# Shaping a nanobody against TusC

A histidine at the end of a helix stood out in the binding site on TusC, a sulfurtransferase complex subunit from Pseudomonadota. The starting nanobody reached it with both a framework tyrosine and a CDR3 lysine, while CDR1 and CDR2 covered the adjoining surface.

Target sequence: MSTANTSAVTGSKPGQTAKTTVILFSQPPYDGQSSREAIDVMLSFAAYGQRVQPVFTGNGVFQLVKHQNPAKIGAKSPIKILSAPGLYGIEKVHIDRDSLLARGLTARDIFIDYDEVATSEISTLIHHADQVLIY

Starting nanobody sequence: QVQLAESGGGLVQPGGSLRLSCSASGGYDNIILLGWYRQAPGKQRELVASIFFIDDGSTNYADSVKGRFTISRDNVEKRVYLEMNNLKPEDTAVYYCNATGEGGKYWGQGTQVTVSS

That histidine was target H127, and its partners were binder Y37 and K105. Numbering is sequential along each chain, with no antibody scheme applied. All structures and binding effects described here were computed, and experiments would be needed to confirm them. Each variant was made by editing the parent, meaning the best nanobody up to that point.

## F52L + S58T + E102S

In the binder's CDR2, F52 lay against target helix residues T119, I122, S123 and I126, and S58 touched T119. In CDR3, E102 rested on target L133. Predicted affinity following these edits turned out much higher, and the variant became the parent.

L52 only grazed the helix, T58 stayed on target T119, and S102 brushed target V132. Binder L33 gained target H127 and binder I54 gained target T57 and I134, while binder D55 let go of T57. Removing the aromatic ring may have let the loops settle differently, but no single edit could be credited.

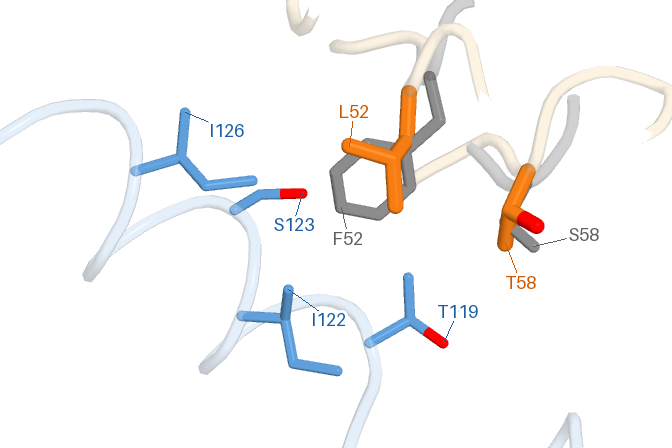
F52L + S58T beside target T119, I122, S123 and I126, with old side chains gray, new ones orange and target residues blue. In every panel, a dashed line is a polar contact in that particular model; the description keeps to bonds found in a majority of the models.

## S102L + K105L

Binder S102 made light contact with target V132, and binder K105 hydrogen-bonded to the backbone of target I126, H127 and A129. The predicted outcome of placing leucine at both positions was a large loss of affinity, so the parent was kept.

The variant could not be placed reliably on the target. Lysine's ammonium group suits the exposed carbonyls at a helix end, and leucine cannot replace those bonds. That loss was a plausible cause, though S102L may have contributed.

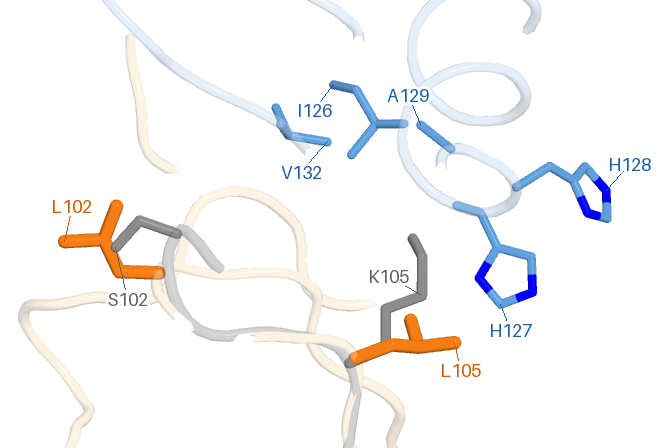
S102L + K105L, superimposed on the parent's pose, with target I126, H127, H128, A129 and V132.

## D56G

Binder D56, in CDR2, had no persistent contact with the target. Owing to D56G, the modelled complex weakened, and the edit was dropped.

Glycine found no partner either. Binder I54 lost target T57 and I134, and binder T100 lost target V132. The effect therefore seemed indirect, perhaps arising from a more flexible loop.

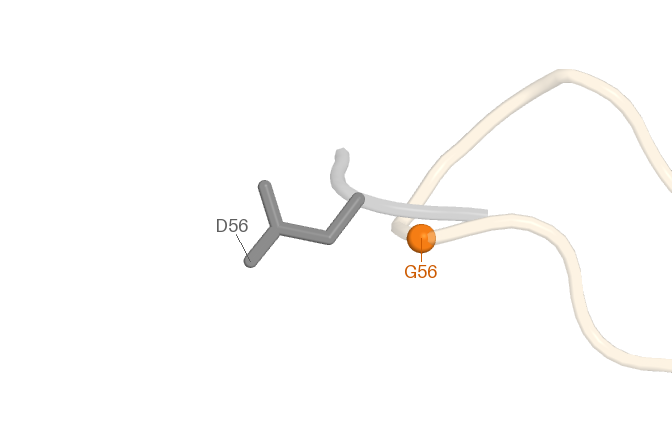
D56G, with no target residue near enough to be drawn.

## D55S

In the parent, CDR2 residue D55 formed a salt bridge with target R103. Predicted binding under D55S was improved, and the edit was carried forward.

S55 sat against target T57, hydrogen-bonding to it and to the backbone of target G58. Binder D56 took over the bridge to R103, while binder I54 moved from target T57 and I134 to L24. The small hydroxyl apparently suited this polar spot, and the neighbouring aspartate preserved the charge pairing.

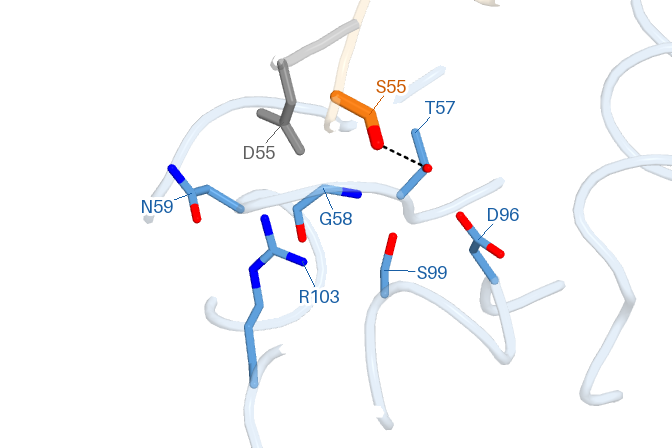
D55S among target T57, G58, N59, D96, S99 and R103.

## D56N + S102P

Binder D56 now paired with target R103, and binder S102 still skimmed target V132. The D56N + S102P edits severely compromised predicted affinity and were discarded.

No dependable binding geometry emerged. Asparagine lacks the charge for a salt bridge, and proline restricts the backbone and removes its amide hydrogen. Either change could have been responsible.

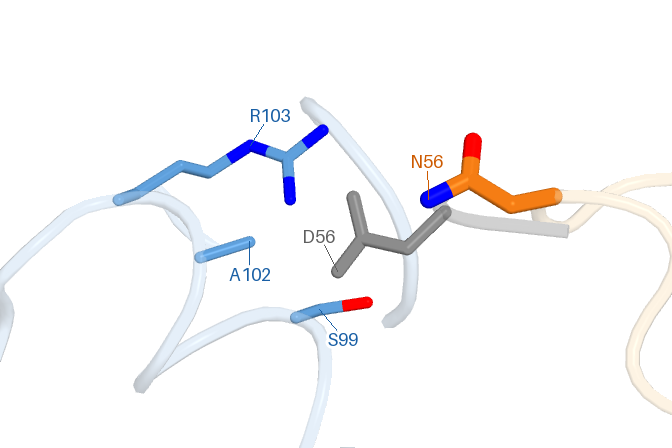
D56N near target S99, A102 and R103.

## I32Y + L52M

Binder I32, in CDR1, nestled against target I126, V132 and I134, while binder L52 lightly met target T119 and I126. Computed affinity following the pair of edits turned out much lower, and the parent stood.

The model gave no trustworthy arrangement of the complex. Tyrosine may have been too bulky for the aliphatic patch, although its effect could not be separated from that of methionine.

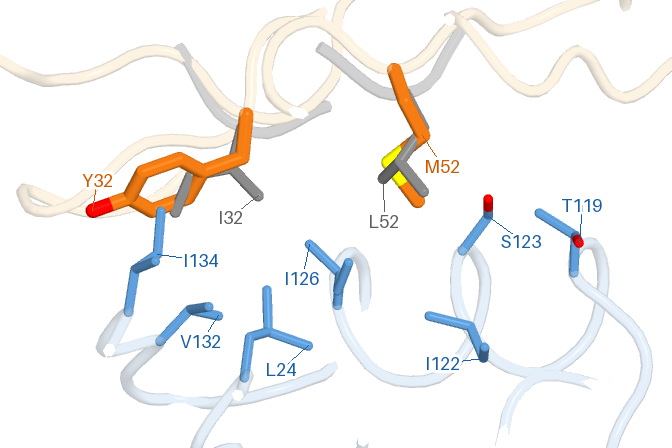
I32Y + L52M, overlaid on the parent's pose, with target L24, T119, I122, S123, I126, V132 and I134.

## I54E

Binder I54, in CDR2, leaned on L24 in a target strand. For I54E, the prediction was a large loss of affinity, and isoleucine was retained.

E54 touched target L24 and I134 and hydrogen-bonded to target S26, but binder S55 lost its hydrogen bond to target T57. Stripping water from a carboxylate beside hydrophobic residues probably cost more than the new contacts returned.

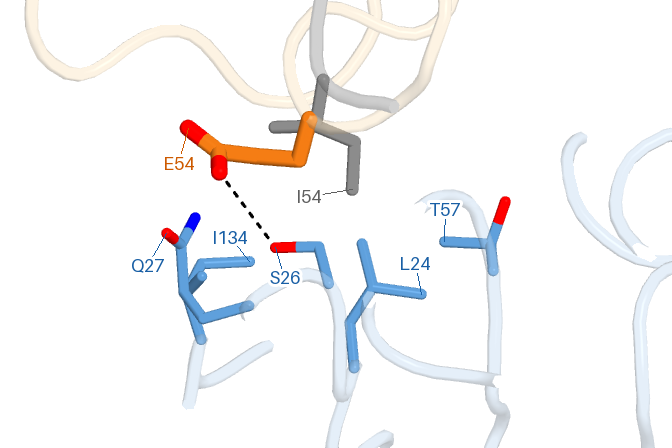
I54E with target L24, S26, Q27, T57 and I134.

## I32V

Binder I32 spanned target I126, V132 and I134. Owing to its shortening to valine, the complex was predicted to weaken, and the parent was unchanged.

V32 kept target I126 and I134 but no longer reached V132. Isoleucine's extra carbon seemed necessary to cover the patch between helix and strand.

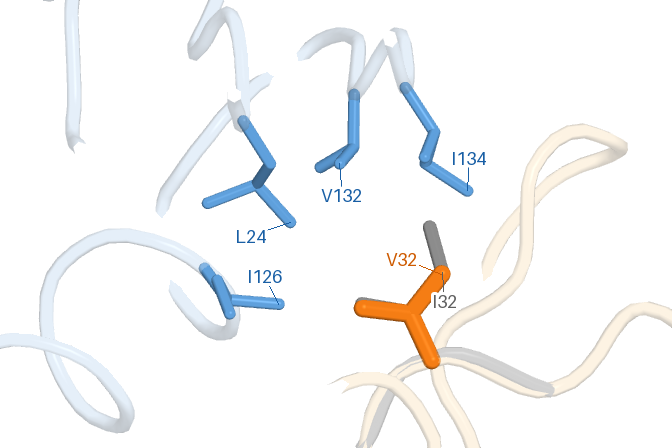
I32V, with the parent overlaid on the variant's pose, beside target L24, I126, V132 and I134.

## L33H + I54Y

Binder L33, in CDR1, lay along target S123, I126 and H127, and binder I54 touched target L24. Modelled binding under these edits was greatly impaired, and neither was kept.

H33 retained only target I126, and Y54 shifted to target I134. Binder S50 gained a hydrogen bond to target S123, but binder I32 lost I126 and binder N98 lost its hydrogen bond to H127. One or both rings may have disturbed the fit along the helix.

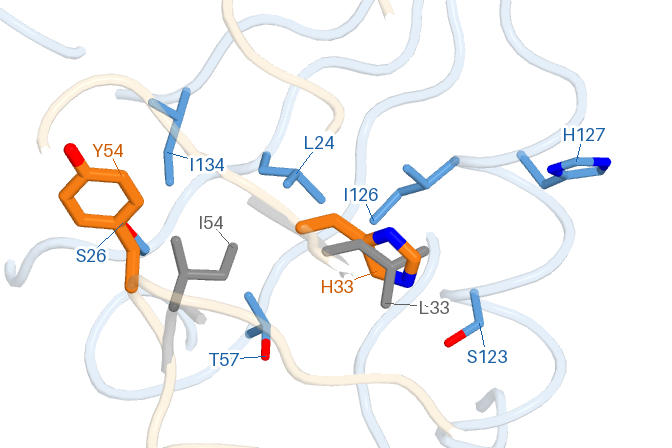
L33H + I54Y with target L24, S26, T57, S123, I126, H127 and I134.

## T58I

Binder T58 rested on target T119. The T58I edit compromised predicted affinity, so threonine stayed.

I58 touched the same residue, and the contacts did not explain the decline. Possibly a hydroxyl was better suited to the polar surroundings, which included target D96 and D98.

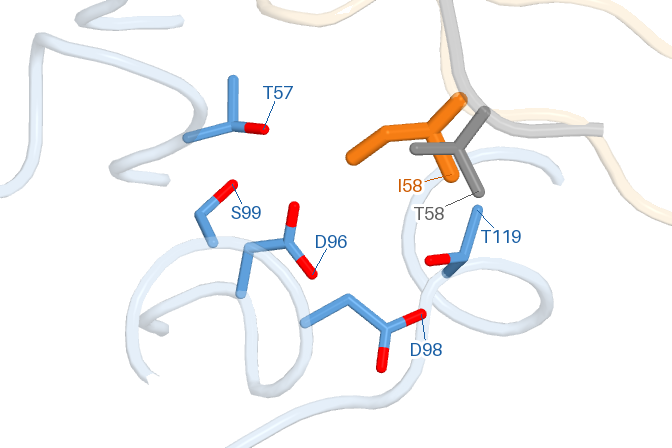
T58I near target T57, D96, D98, S99 and T119.

## I32E + L52F + D56A

Binder I32 covered target I126, V132 and I134, binder L52 grazed the helix, and binder D56 bridged to target R103. Affinity following these edits turned out far lower in the prediction, and the variant was set aside.

Its position on the target was uncertain. Putting a charge on the hydrophobic patch and deleting the salt bridge were both likely liabilities. The return of phenylalanine could not be judged separately.

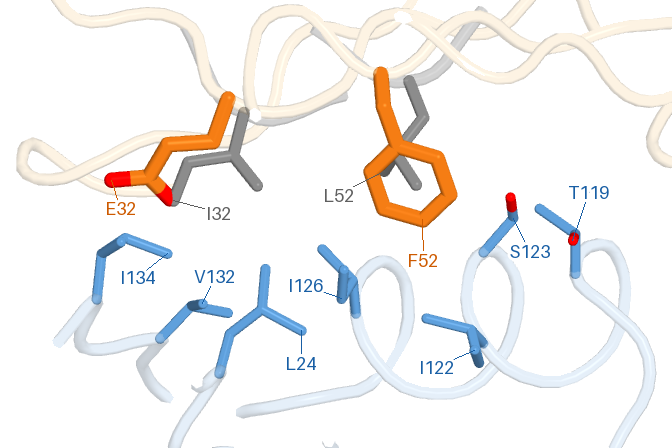
I32E + L52F with target L24, T119, I122, S123, I126, V132 and I134.

## I32L + S55R + D56T

Binder I32 occupied the hydrophobic patch, binder S55 bonded to target T57 and G58, and binder D56 paired with target R103. The computed result was a steep loss of affinity, leaving the parent in place.

No reliable pose was available to inspect. Leucine branches differently from isoleucine, arginine may have crowded the serine's niche near positively charged R103, and threonine could not sustain the salt bridge.

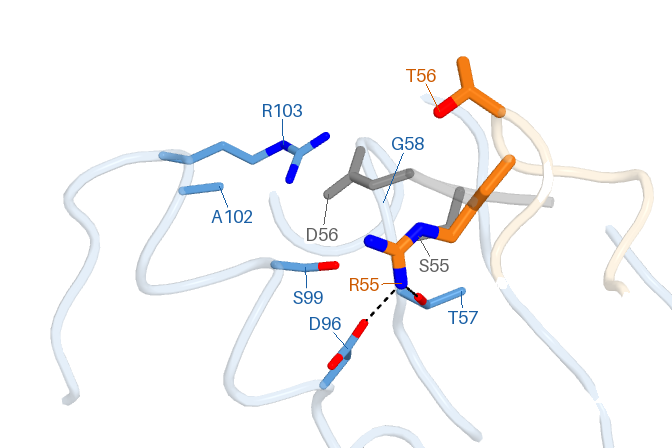
S55R + D56T beside target T57, G58, D96, S99, A102 and R103.

## I54A

Binder I54 was in contact with target L24. Owing to I54A, the modelled complex strengthened, and this variant became the parent.

A54 made only glancing contact with target L24, S26, T57 and I134, so tighter packing was not the evident cause. A small, neutral side chain may have let CDR2 sit with less strain. That reading also fitted the losses with glutamate and with the tyrosine-containing variant.

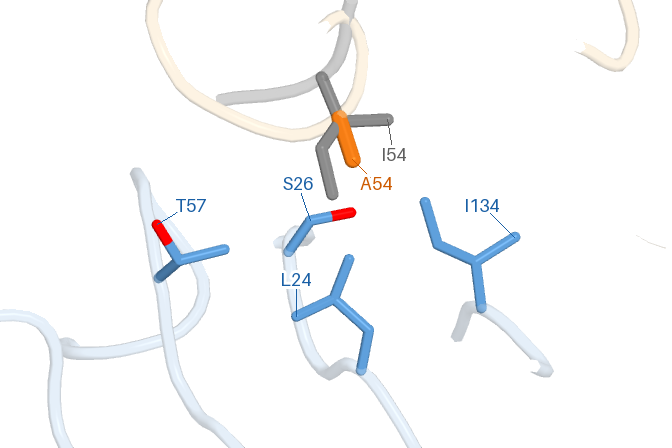
I54A facing target L24, S26, T57 and I134.

## L33N

Binder L33 pressed against target S123, I126 and H127. Predicted binding under L33N was severely impaired, and leucine was retained.

The variant had no well-defined pose. Asparagine is close to leucine in shape but polar, so this lone edit suggested that the helix face needed a hydrophobic partner.

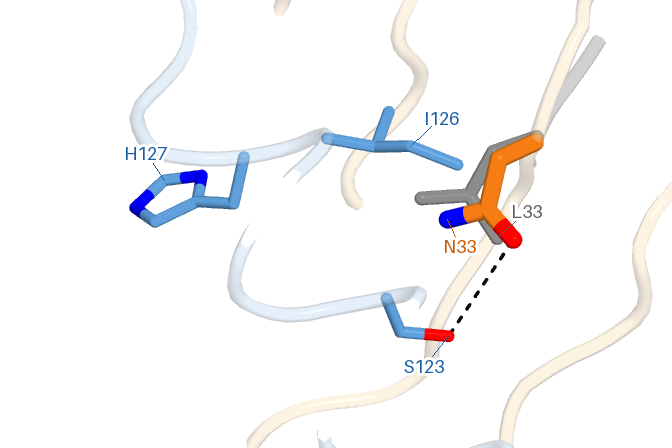
L33N against target S123, I126 and H127.

## S55V + D56G + T58E

Binder S55 hydrogen-bonded to target T57 and G58, binder D56 engaged target R103, and binder T58 touched target T119. Together the edits sharply compromised computed affinity and were not adopted.

V55 touched target T57 without the hydrogen bonds, G56 had no lasting contact, and E58 came close to target D96 and D98. Lost polar bonds and repulsion between like charges probably combined, in unknown proportions.

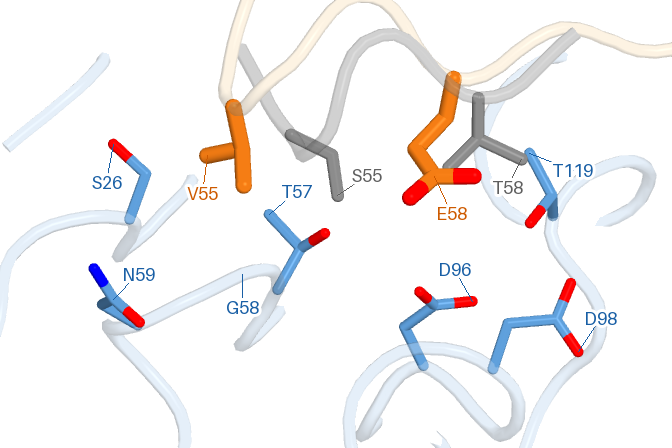
S55V + T58E with target S26, T57, G58, N59, D96, D98 and T119.

## Y28F + G101L

Binder Y28, in CDR1, had no stable target contact, and binder G101, in CDR3, just reached target V132. Predicted affinity following these edits turned out higher, and both were kept.

Neither F28 nor L101 touched the target consistently, so their contacts left the gain unexplained. An effect on loop shape was possible, from either edit or both.

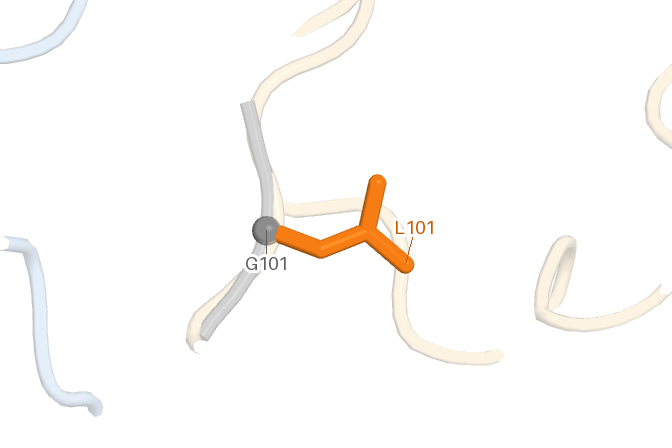
G101L, with no target residue close enough to show.

## The resulting design

The best design was that last variant, carrying Y28F + F52L + I54A + D55S + S58T + G101L + E102S. It was predicted to bind far better than the starting nanobody, with a confidently modelled interface.

Final sequence: QVQLAESGGGLVQPGGSLRLSCSASGGFDNIILLGWYRQAPGKQRELVASILFASDGTTNYADSVKGRFTISRDNVEKRVYLEMNNLKPEDTAVYYCNATLSGGKYWGQGTQVTVSS

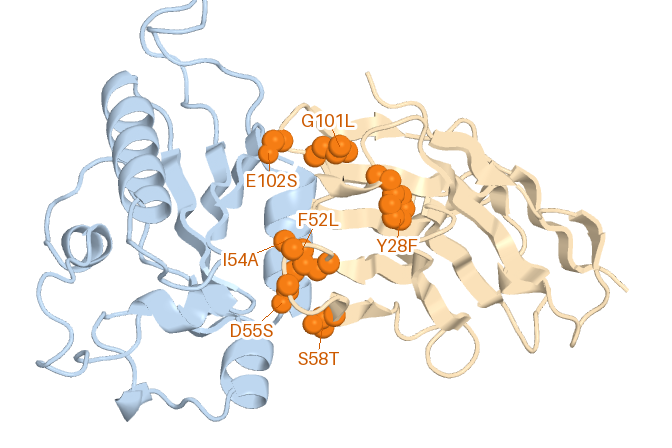
The whole final complex, with the target pale blue, the binder pale orange and side chains that differ from the start as orange spheres.

## What TusC asked of a binder

The predictions favored an aliphatic centre, with binder I32 across target I126, V132 and I134, and binder L33 along the helix. Shortening the first or making the second polar was costly. Target H127 was surrounded by binder Y37, N98, K105 and W107, with the lysine bonding to the backbone at the helix end. Of that group only K105 was edited, and never alone.

In CDR2, the favored side chains were modest in size: alanine at 54, serine at 55 to hydrogen-bond with target T57, G58, D96 and S99, aspartate at 56 to pair with target R103, and threonine at 58 against target T119. Binder L52 finished on T119 and binder S102 bonded to the backbone of target V132, although these, like binder F28 and L101, were supported only in combination.

The predictions argued against glutamate at binder position 54, glycine at 56 and isoleucine at 58. Less directly, they disfavored rings at 32, 33 and 54, a charge on the hydrophobic patch, and an acid facing target D96 and D98.